# Side-chain edits in a minibinder against a Cellvibrio cupin

The surface covered by the binder is made mostly of loops, with aromatic side chains and accessible backbone bordered by charged residues. It belongs to a cupin type-2 domain-containing protein from Cellvibrio sp. 79, and an 80-residue minibinder meets it mainly with a β-sheet. All structures and binding effects here are model predictions, and experiments might show otherwise.

Target sequence: MQPQALFFRADGKIPNNSSLPVLIYRKVLSPNTADKDKIFKKHFEKSGWRGMWTGFIFDYHHFHTNTHEALAIAKGHVRVMIGGDAGKEIDLEAGDLIVLPVGTGHKMVTSSENLVVVGAYPPGHEDYNICKSITECPDAQEEISNLALPENDPFYGTPEPLRSFWQN

Starting binder: MSEVEKNLPEILKKAYEKFLEEAKDMPDFARIRVQMDLPKPLDVKVQAEFRKIGGEWVLRVIRIRDKKTGEVLFEFNAYQ

Structure prediction before any mutation:
């Protein structure tokens, strides 16, 4: 029920977020749940998270300076590198959710052929940018530090458990 | 001119056709990401993102990689 929380510090290229942890929710939907993509989208919608897409995670390291991000695995499995090239490889499978605070580096390392990911963003922050390094985005640290926390957890639709880990 | 650049219009058409399979009754600001492998002679992986802006679908990202080496042969990224 409680997500795993991991902190990532800036590495000179990728800012990450020293104040807010990455949250990993394992098997919030059971392996046997049908139509996980529709169910995740319904949860995101009811939680106020928007700008949804389906597809895959880009296979180059990138981060956003203007939004937090939720990534739900609806089908298959994926290995992602989080926190820059010296960060942590995390394996995710269908039914898992990872929530990335603004600034967090991420890239897809490998995946199953049938991978389906659903992405979503807090309300008002759906038009994400893409930065590959702080050089490309010189205002990154200011933008990251100024971004408001979302009101609700993207899956549960209430402030908790997200706001237990993400605090002002 | 590279083989990818010579074939870019056809590659874009194929990416658009795959996107269309998913693009119905979606709200404004929706995004669709597609990927596909194209066989020899191109032997590439194509990754694209379309976004609905003002009621119209707009290509925001396309990356074309050599399937064997992973080398980026062509990239357009409207987010940069």
């Amino acid at each position: 029920m409680q997500p795993q929380a991991l902190f990532f510090r800036a590495d000179g290229k990728i800012p990450n977020n020293s104040s807010l942890p990455v949250l990993i929710y394992r098997k919030v939907l059971s392996p046997n749940t049908a139509d996980k993509d529709k169910i995740f989208k319904k949860h995101f919608e009811k939680s106020g998270w928007r700008g949804m897409w389906t597809g895959f995670i880009f296979d180059y390291h990138h981060f956003h300076t203007n939004t937090h991000e939720a990534l739900a695995i609806a089908k298959g499995h994926v290995r992602v590198m989080i926190g820059g090239d010296a960060g942590k490889e995390i394996d995710l499978e269908a039914g898992d959710l990872i929530v990335l605070p603004v600034g967090t580096g991420h890239k897809m390392v490998t995946s199953s052929e049938n991978l389906v990911v659903v992405g979503a963003y807090p309300p008002g922050h759906e038009d994400y940018n893409i930065c590959k390094s702080i050089t490309e985005c010189p205002d990154a640290q200011e933008e990251i530090s100024n971004l408001a926390l979302p009101e609700n957890d993207p899956f549960y639709g209430t402030p908790e458990p997200l706001r237990s880990f993400w605090q002002n | 001119m590279s083989e990818v650049e010579k074939n870019l219009p056809e590659i874009l058409k194929k990416a658009y056709e795959k996107f269309l399979e998913e693009a119905k009754d979606m709200p404004d600001f929706a995004r669709i990401r597609v990927q596909m492998d194209l066989p020899k002679p191109l032997d590439v992986k194509v990754q694209a993102e379309f976004r609905k802006i003002g009621g119209e679908w707009v290509l925001r990202v396309i990356r074309i990689r050599d399937k064997k080496t992973g080398e980026v042969l062509f990239e357009f990224n409207a987010y940069q």

Initially, the binder's first strand, bearing R31, R33 and Q35, runs along target residues G51 to F58. Its other strands reach target D59, Y60 and the loop from E126 to K132. Edits always refer to the binder, and each variant is built on and compared with the incumbent, the best design so far.

## 1. R33→H/R60→F

With R33→H/R60→F, predicted affinity falls. In the incumbent, R33 lies against target W53, F56 and F58, pairs its backbone with T54, and hydrogen-bonds to Y128 and the F56 backbone. Binder R60, on the third strand, only grazes target D127. The variant cannot be placed reliably, so its contacts are unknown, though R33 has more to lose.

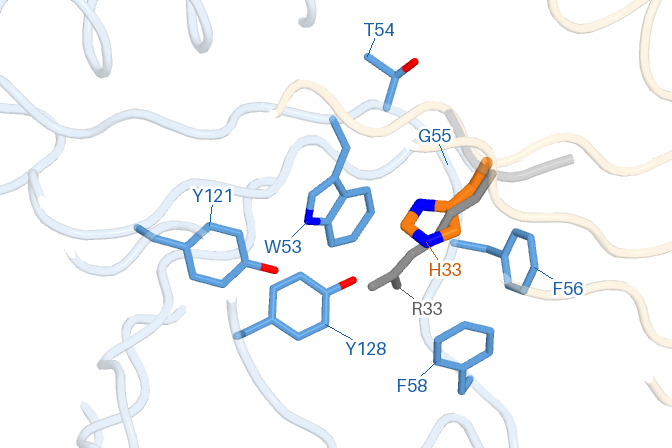
R33→H near target W53, F56, F58 and Y128, with the old side chain gray, the new one orange and target residues blue. Throughout, dashed lines are the polar contacts of just the one model drawn; some don't hold up in repeat predictions, and the text doesn't count them.

## 2. R31→K/E49→K

Predicted affinity falls on making R31→K/E49→K, and no dependable complex emerges. Binder R31 hydrogen-bonds to the backbone of target G51 and E126, while E49, on the second strand, hydrogen-bonds to target Y128. Lysine lacks arginine's broad hydrogen-bonding head and reverses glutamate's charge, so either edit could be responsible.

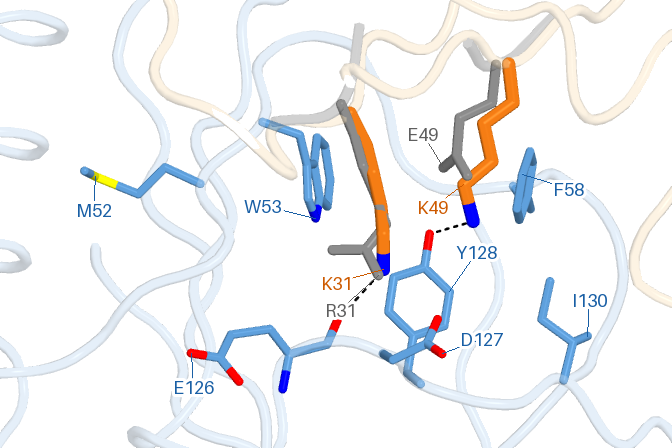
R31→K/E49→K beside target M52, W53, E126 and Y128.

## 3. R33→H

R33→H alone lowers predicted affinity, again leaving the binding mode unresolved. The first-strand edit thus suffices without the change at binder position 60. Histidine is probably too short to lie across the target's aromatic rings while reaching both the F56 backbone and Y128.

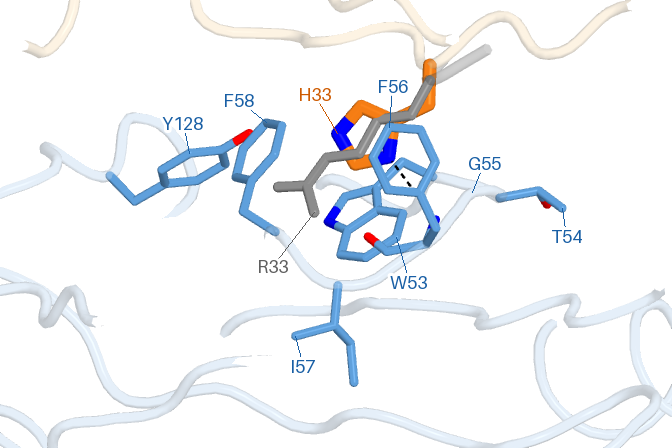
R33→H among target W53, T54, F56, F58 and Y128.

## 4. F19→A/R63→H

F19→A/R63→H brings a large rise in predicted affinity, and both edits are carried forward. Position 19, in the binder's first helix, has no persistent target contact before or after. On the third strand, H63 still rests against target Y60 but gives up arginine's salt bridge to D59.

Elsewhere, binder R31 gains packing on target G51 and M52, and Q47 on F58, while some contacts with the target's D127 to I130 stretch disappear. Histidine may suit the neighboring tyrosine ring, or the smaller helix residue may let the binder settle differently. Neither edit can be credited separately.

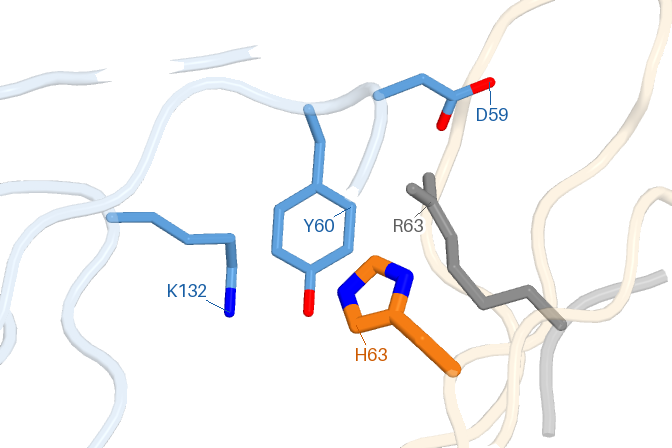
R63→H next to target D59, Y60 and K132.

## 5. Q35→V/Y79→D

After Q35→V/Y79→D, predicted affinity falls sharply. V35 preserves the first strand's contact with target F56. Near the binder's C-terminus, Y79 lies on target D127 and Y128, whereas D79 touches N129 instead. Binder R31 also loses its hold on target G51 and its packing on M52. Replacing a ring with a carboxylate near an acidic loop is plausibly costly, but valine may contribute too.

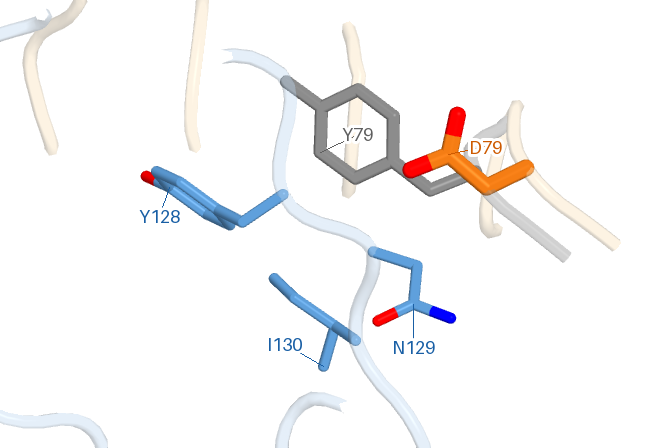
Y79→D near target Y128, N129 and I130, with the old binder superimposed on the new pose.

## 6. E49→D/E75→D

Shortening both glutamates, E49→D/E75→D, causes a large fall in predicted affinity. D49 keeps the hydrogen bond to target Y128 but loses glutamate's packing on W53 and Y128. On the fourth strand, D75 retains the salt bridge to target K132 but sits near the like-charged E136. Binder R31 again pulls away from target G51. Charge is conserved, so lost reach or local repulsion may explain the result.

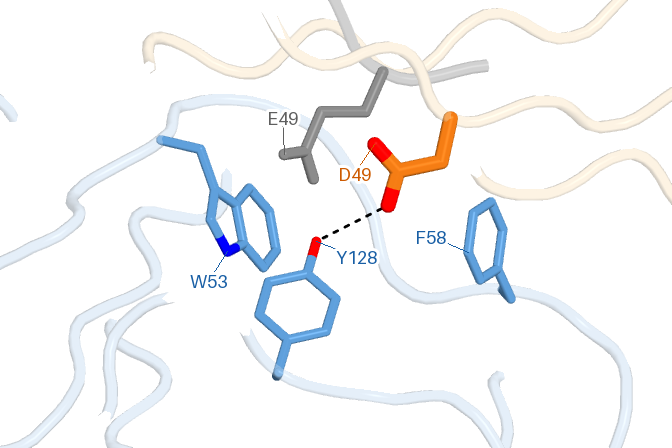
E49→D beside target W53, F58 and Y128.

## 7. R33→Q

Predicted affinity falls steeply with R33→Q. Glutamine still packs on target W53, F56 and F58 and hydrogen-bonds to the F56 backbone, but the bond to Y128 and the backbone pairing with T54 are gone. Touching the rings appears insufficient: arginine's length and charged, flat tip may also hold the first strand in position.

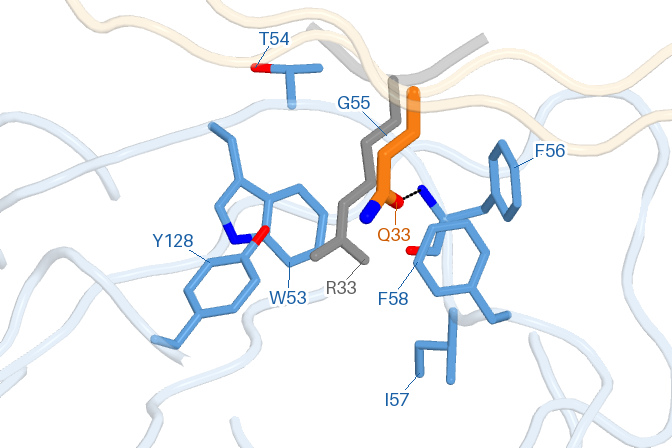
R33→Q against target W53, T54, F56, F58 and Y128.

## 8. K45→R

K45→R leaves predicted affinity essentially unchanged, and the incumbent stays. Both residues form a salt bridge from the binder's second strand to target D59, suggesting that either positive side chain serves here.

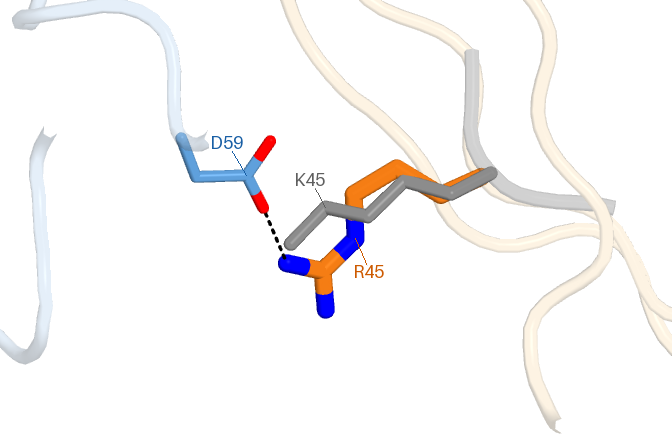
K45→R with target D59.

## 9. Q47→F/Q80→F

The double edit Q47→F/Q80→F lowers predicted affinity greatly and yields no trustworthy arrangement. Q47, on the second strand, packs on target F56 and F58 and hydrogen-bonds to both backbone and side chain of D59. The binder's terminal Q80 touches target N129 and bonds to the I130 backbone. Phenylalanine offers no side-chain hydrogen bonds and may crowd either site.

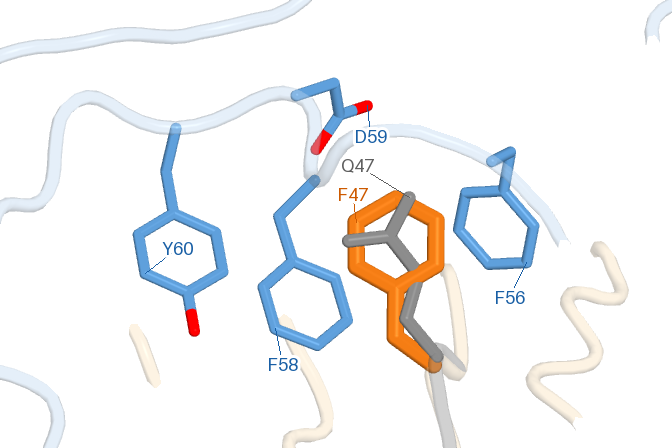
Q47→F near target F56, F58, D59 and Y60.

## 10. E49→V/R65→H

A large fall in predicted affinity follows E49→V/R65→H, with no convincing placement of the binder. Valine cannot reproduce E49's hydrogen bond to target Y128. Histidine, shorter and mostly neutral, is unlikely to maintain the salt bridge from third-strand R65 to target D59. Their individual costs remain unknown.

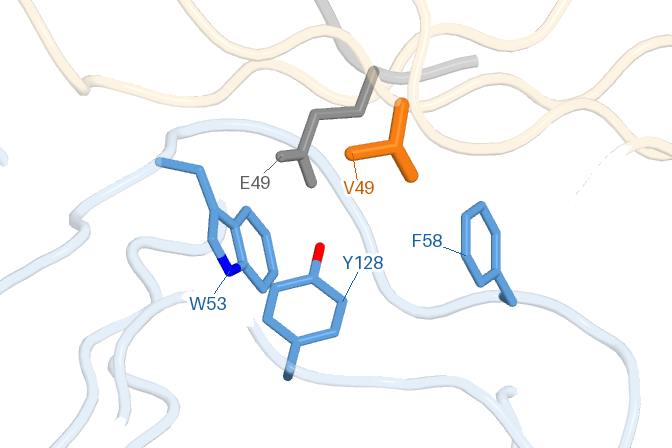
E49→V alongside target W53, F58 and Y128.

## 11. R33→V

R33→V sends predicted affinity far down, and the complex is too uncertain to yield contacts. Valine generally suits β-strands, but it lacks both the length and the polar tip that arginine presents to target F56 and Y128. This fits the results with histidine and glutamine.

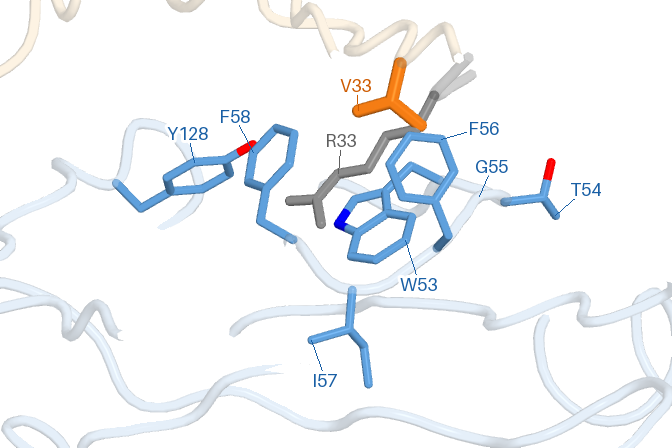
R33→V facing target W53, F56, F58 and Y128.

## 12. Q35→R

Predicted affinity rises with Q35→R, which joins the incumbent. Arginine keeps the first strand's packing on target F56 and adds a hydrogen bond to S111. Binder R65 also gains contact with target Y60, while V61 leaves F58. The longer side chain probably helps by reaching a new polar partner while its stem still covers the ring.

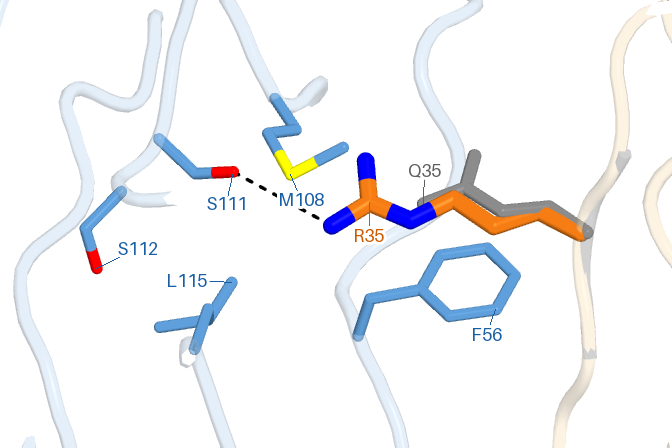
Q35→R near target F56, M108, S111 and S112.

## 13. R33→Q/Q80→N

For R33→Q/Q80→N, predicted affinity falls substantially. Q33 again lacks the bonds to target T54 and Y128, and here also trades contact with F58 for G55. At the binder's terminus, N80 exchanges packing on target N129 for hydrogen bonds to E136 and the I130 backbone. These do not compensate, and R33→Q probably dominates, given its earlier effect alone.

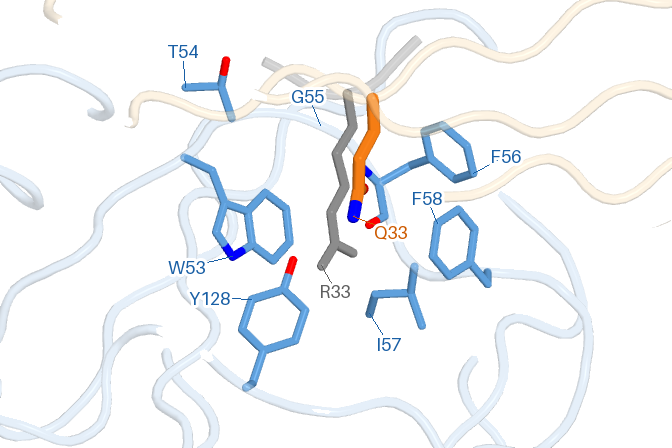
R33→Q beside target W53, G55, F56 and Y128.

## 14. M26→F/E75→D

Predicted affinity holds about level with M26→F/E75→D, so neither edit is kept. In a binder loop, phenylalanine rests on target T54 as methionine does, and D75 preserves the salt bridge to target K132. Unless the effects cancel, both positions tolerate these changes. That points tentatively to E49→D as the main cost in variant 6, although the approach to target E136 seen there is absent here.

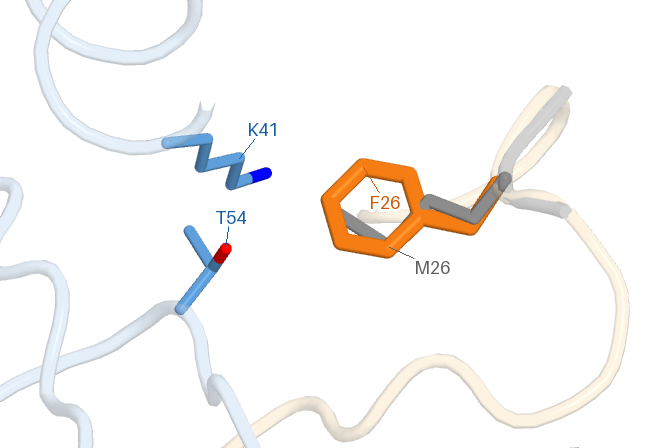
M26→F with target K41 and T54.

## 15. R35→K/Q47→N

R35→K/Q47→N makes little difference to predicted affinity, and the incumbent stands. K35 keeps packing on target F56 and touches M108, but loses the bond to S111. N47 retains glutamine's contacts with target F56, F58 and D59 and adds Y60. The shorter amide appears adequate, and the new packing may offset the lost hydrogen bond.

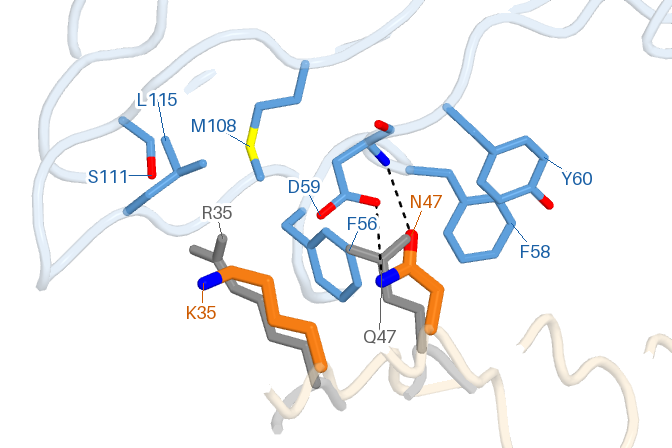
R35→K/Q47→N among target F56, F58, D59, Y60, M108 and S111.

## 16. R33→Q/E75→D

Predicted affinity falls heavily under R33→Q/E75→D. D75 still pairs with target K132, while Q33 keeps the aromatic packing but lacks the bonds to target T54 and Y128. As in the other Q33 variants, binder R31 stops packing on target G51 and M52 and moves onto Y128. The repetition suggests that losing R33 disturbs its strand neighbor too.

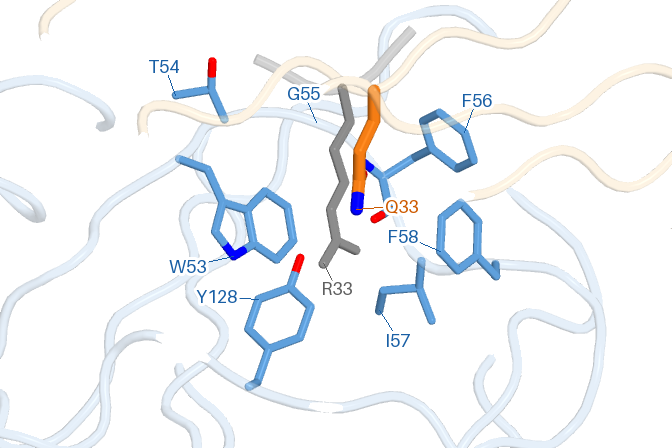
R33→Q amid target W53, T54, F56, F58 and Y128.

## What the target asks of a binder

The best design is variant 12, carrying F19→A/Q35→R/R63→H. Its predicted affinity is far above that of the starting binder, and its interface is modelled with confidence.

Final binder: MSEVEKNLPEILKKAYEKALEEAKDMPDFARIRVRMDLPKPLDVKVQAEFRKIGGEWVLRVIHIRDKKTGEVLFEFNAYQ

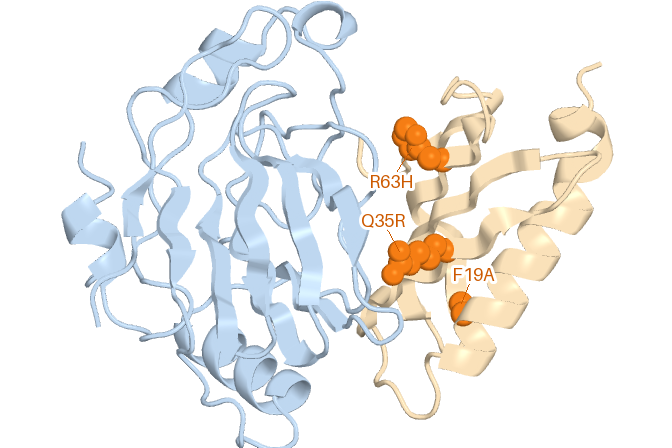
The final complex, with the target pale blue, the binder pale orange and side chains that differ from the start as orange spheres.

The predictions favor long side chains that lie against the target's aromatic rings and end in hydrogen-bonding groups. Binder R33 is the clearest case, spanning target W53, F56 and F58 and bonding to Y128. Arginine is also favored at binder position 35, over target F56, though lysine serves alongside N47. Evidence from paired edits supports keeping R31 against the target backbone, E49 and Y79 against target Y128, and an amide at position 47 beside target D59.

Around this center, the predictions accept lysine or arginine at binder position 45 and support keeping R65, both facing target D59. Either acid appears to serve at position 75, opposite target K132. H63 against target Y60 is favored together with A19.

The predictions argue most firmly against replacing R33. With less certainty, they discourage shortening E49 or removing its negative charge, exchanging the glutamines at 47 and 80 for phenylalanine, and putting an acid in place of Y79.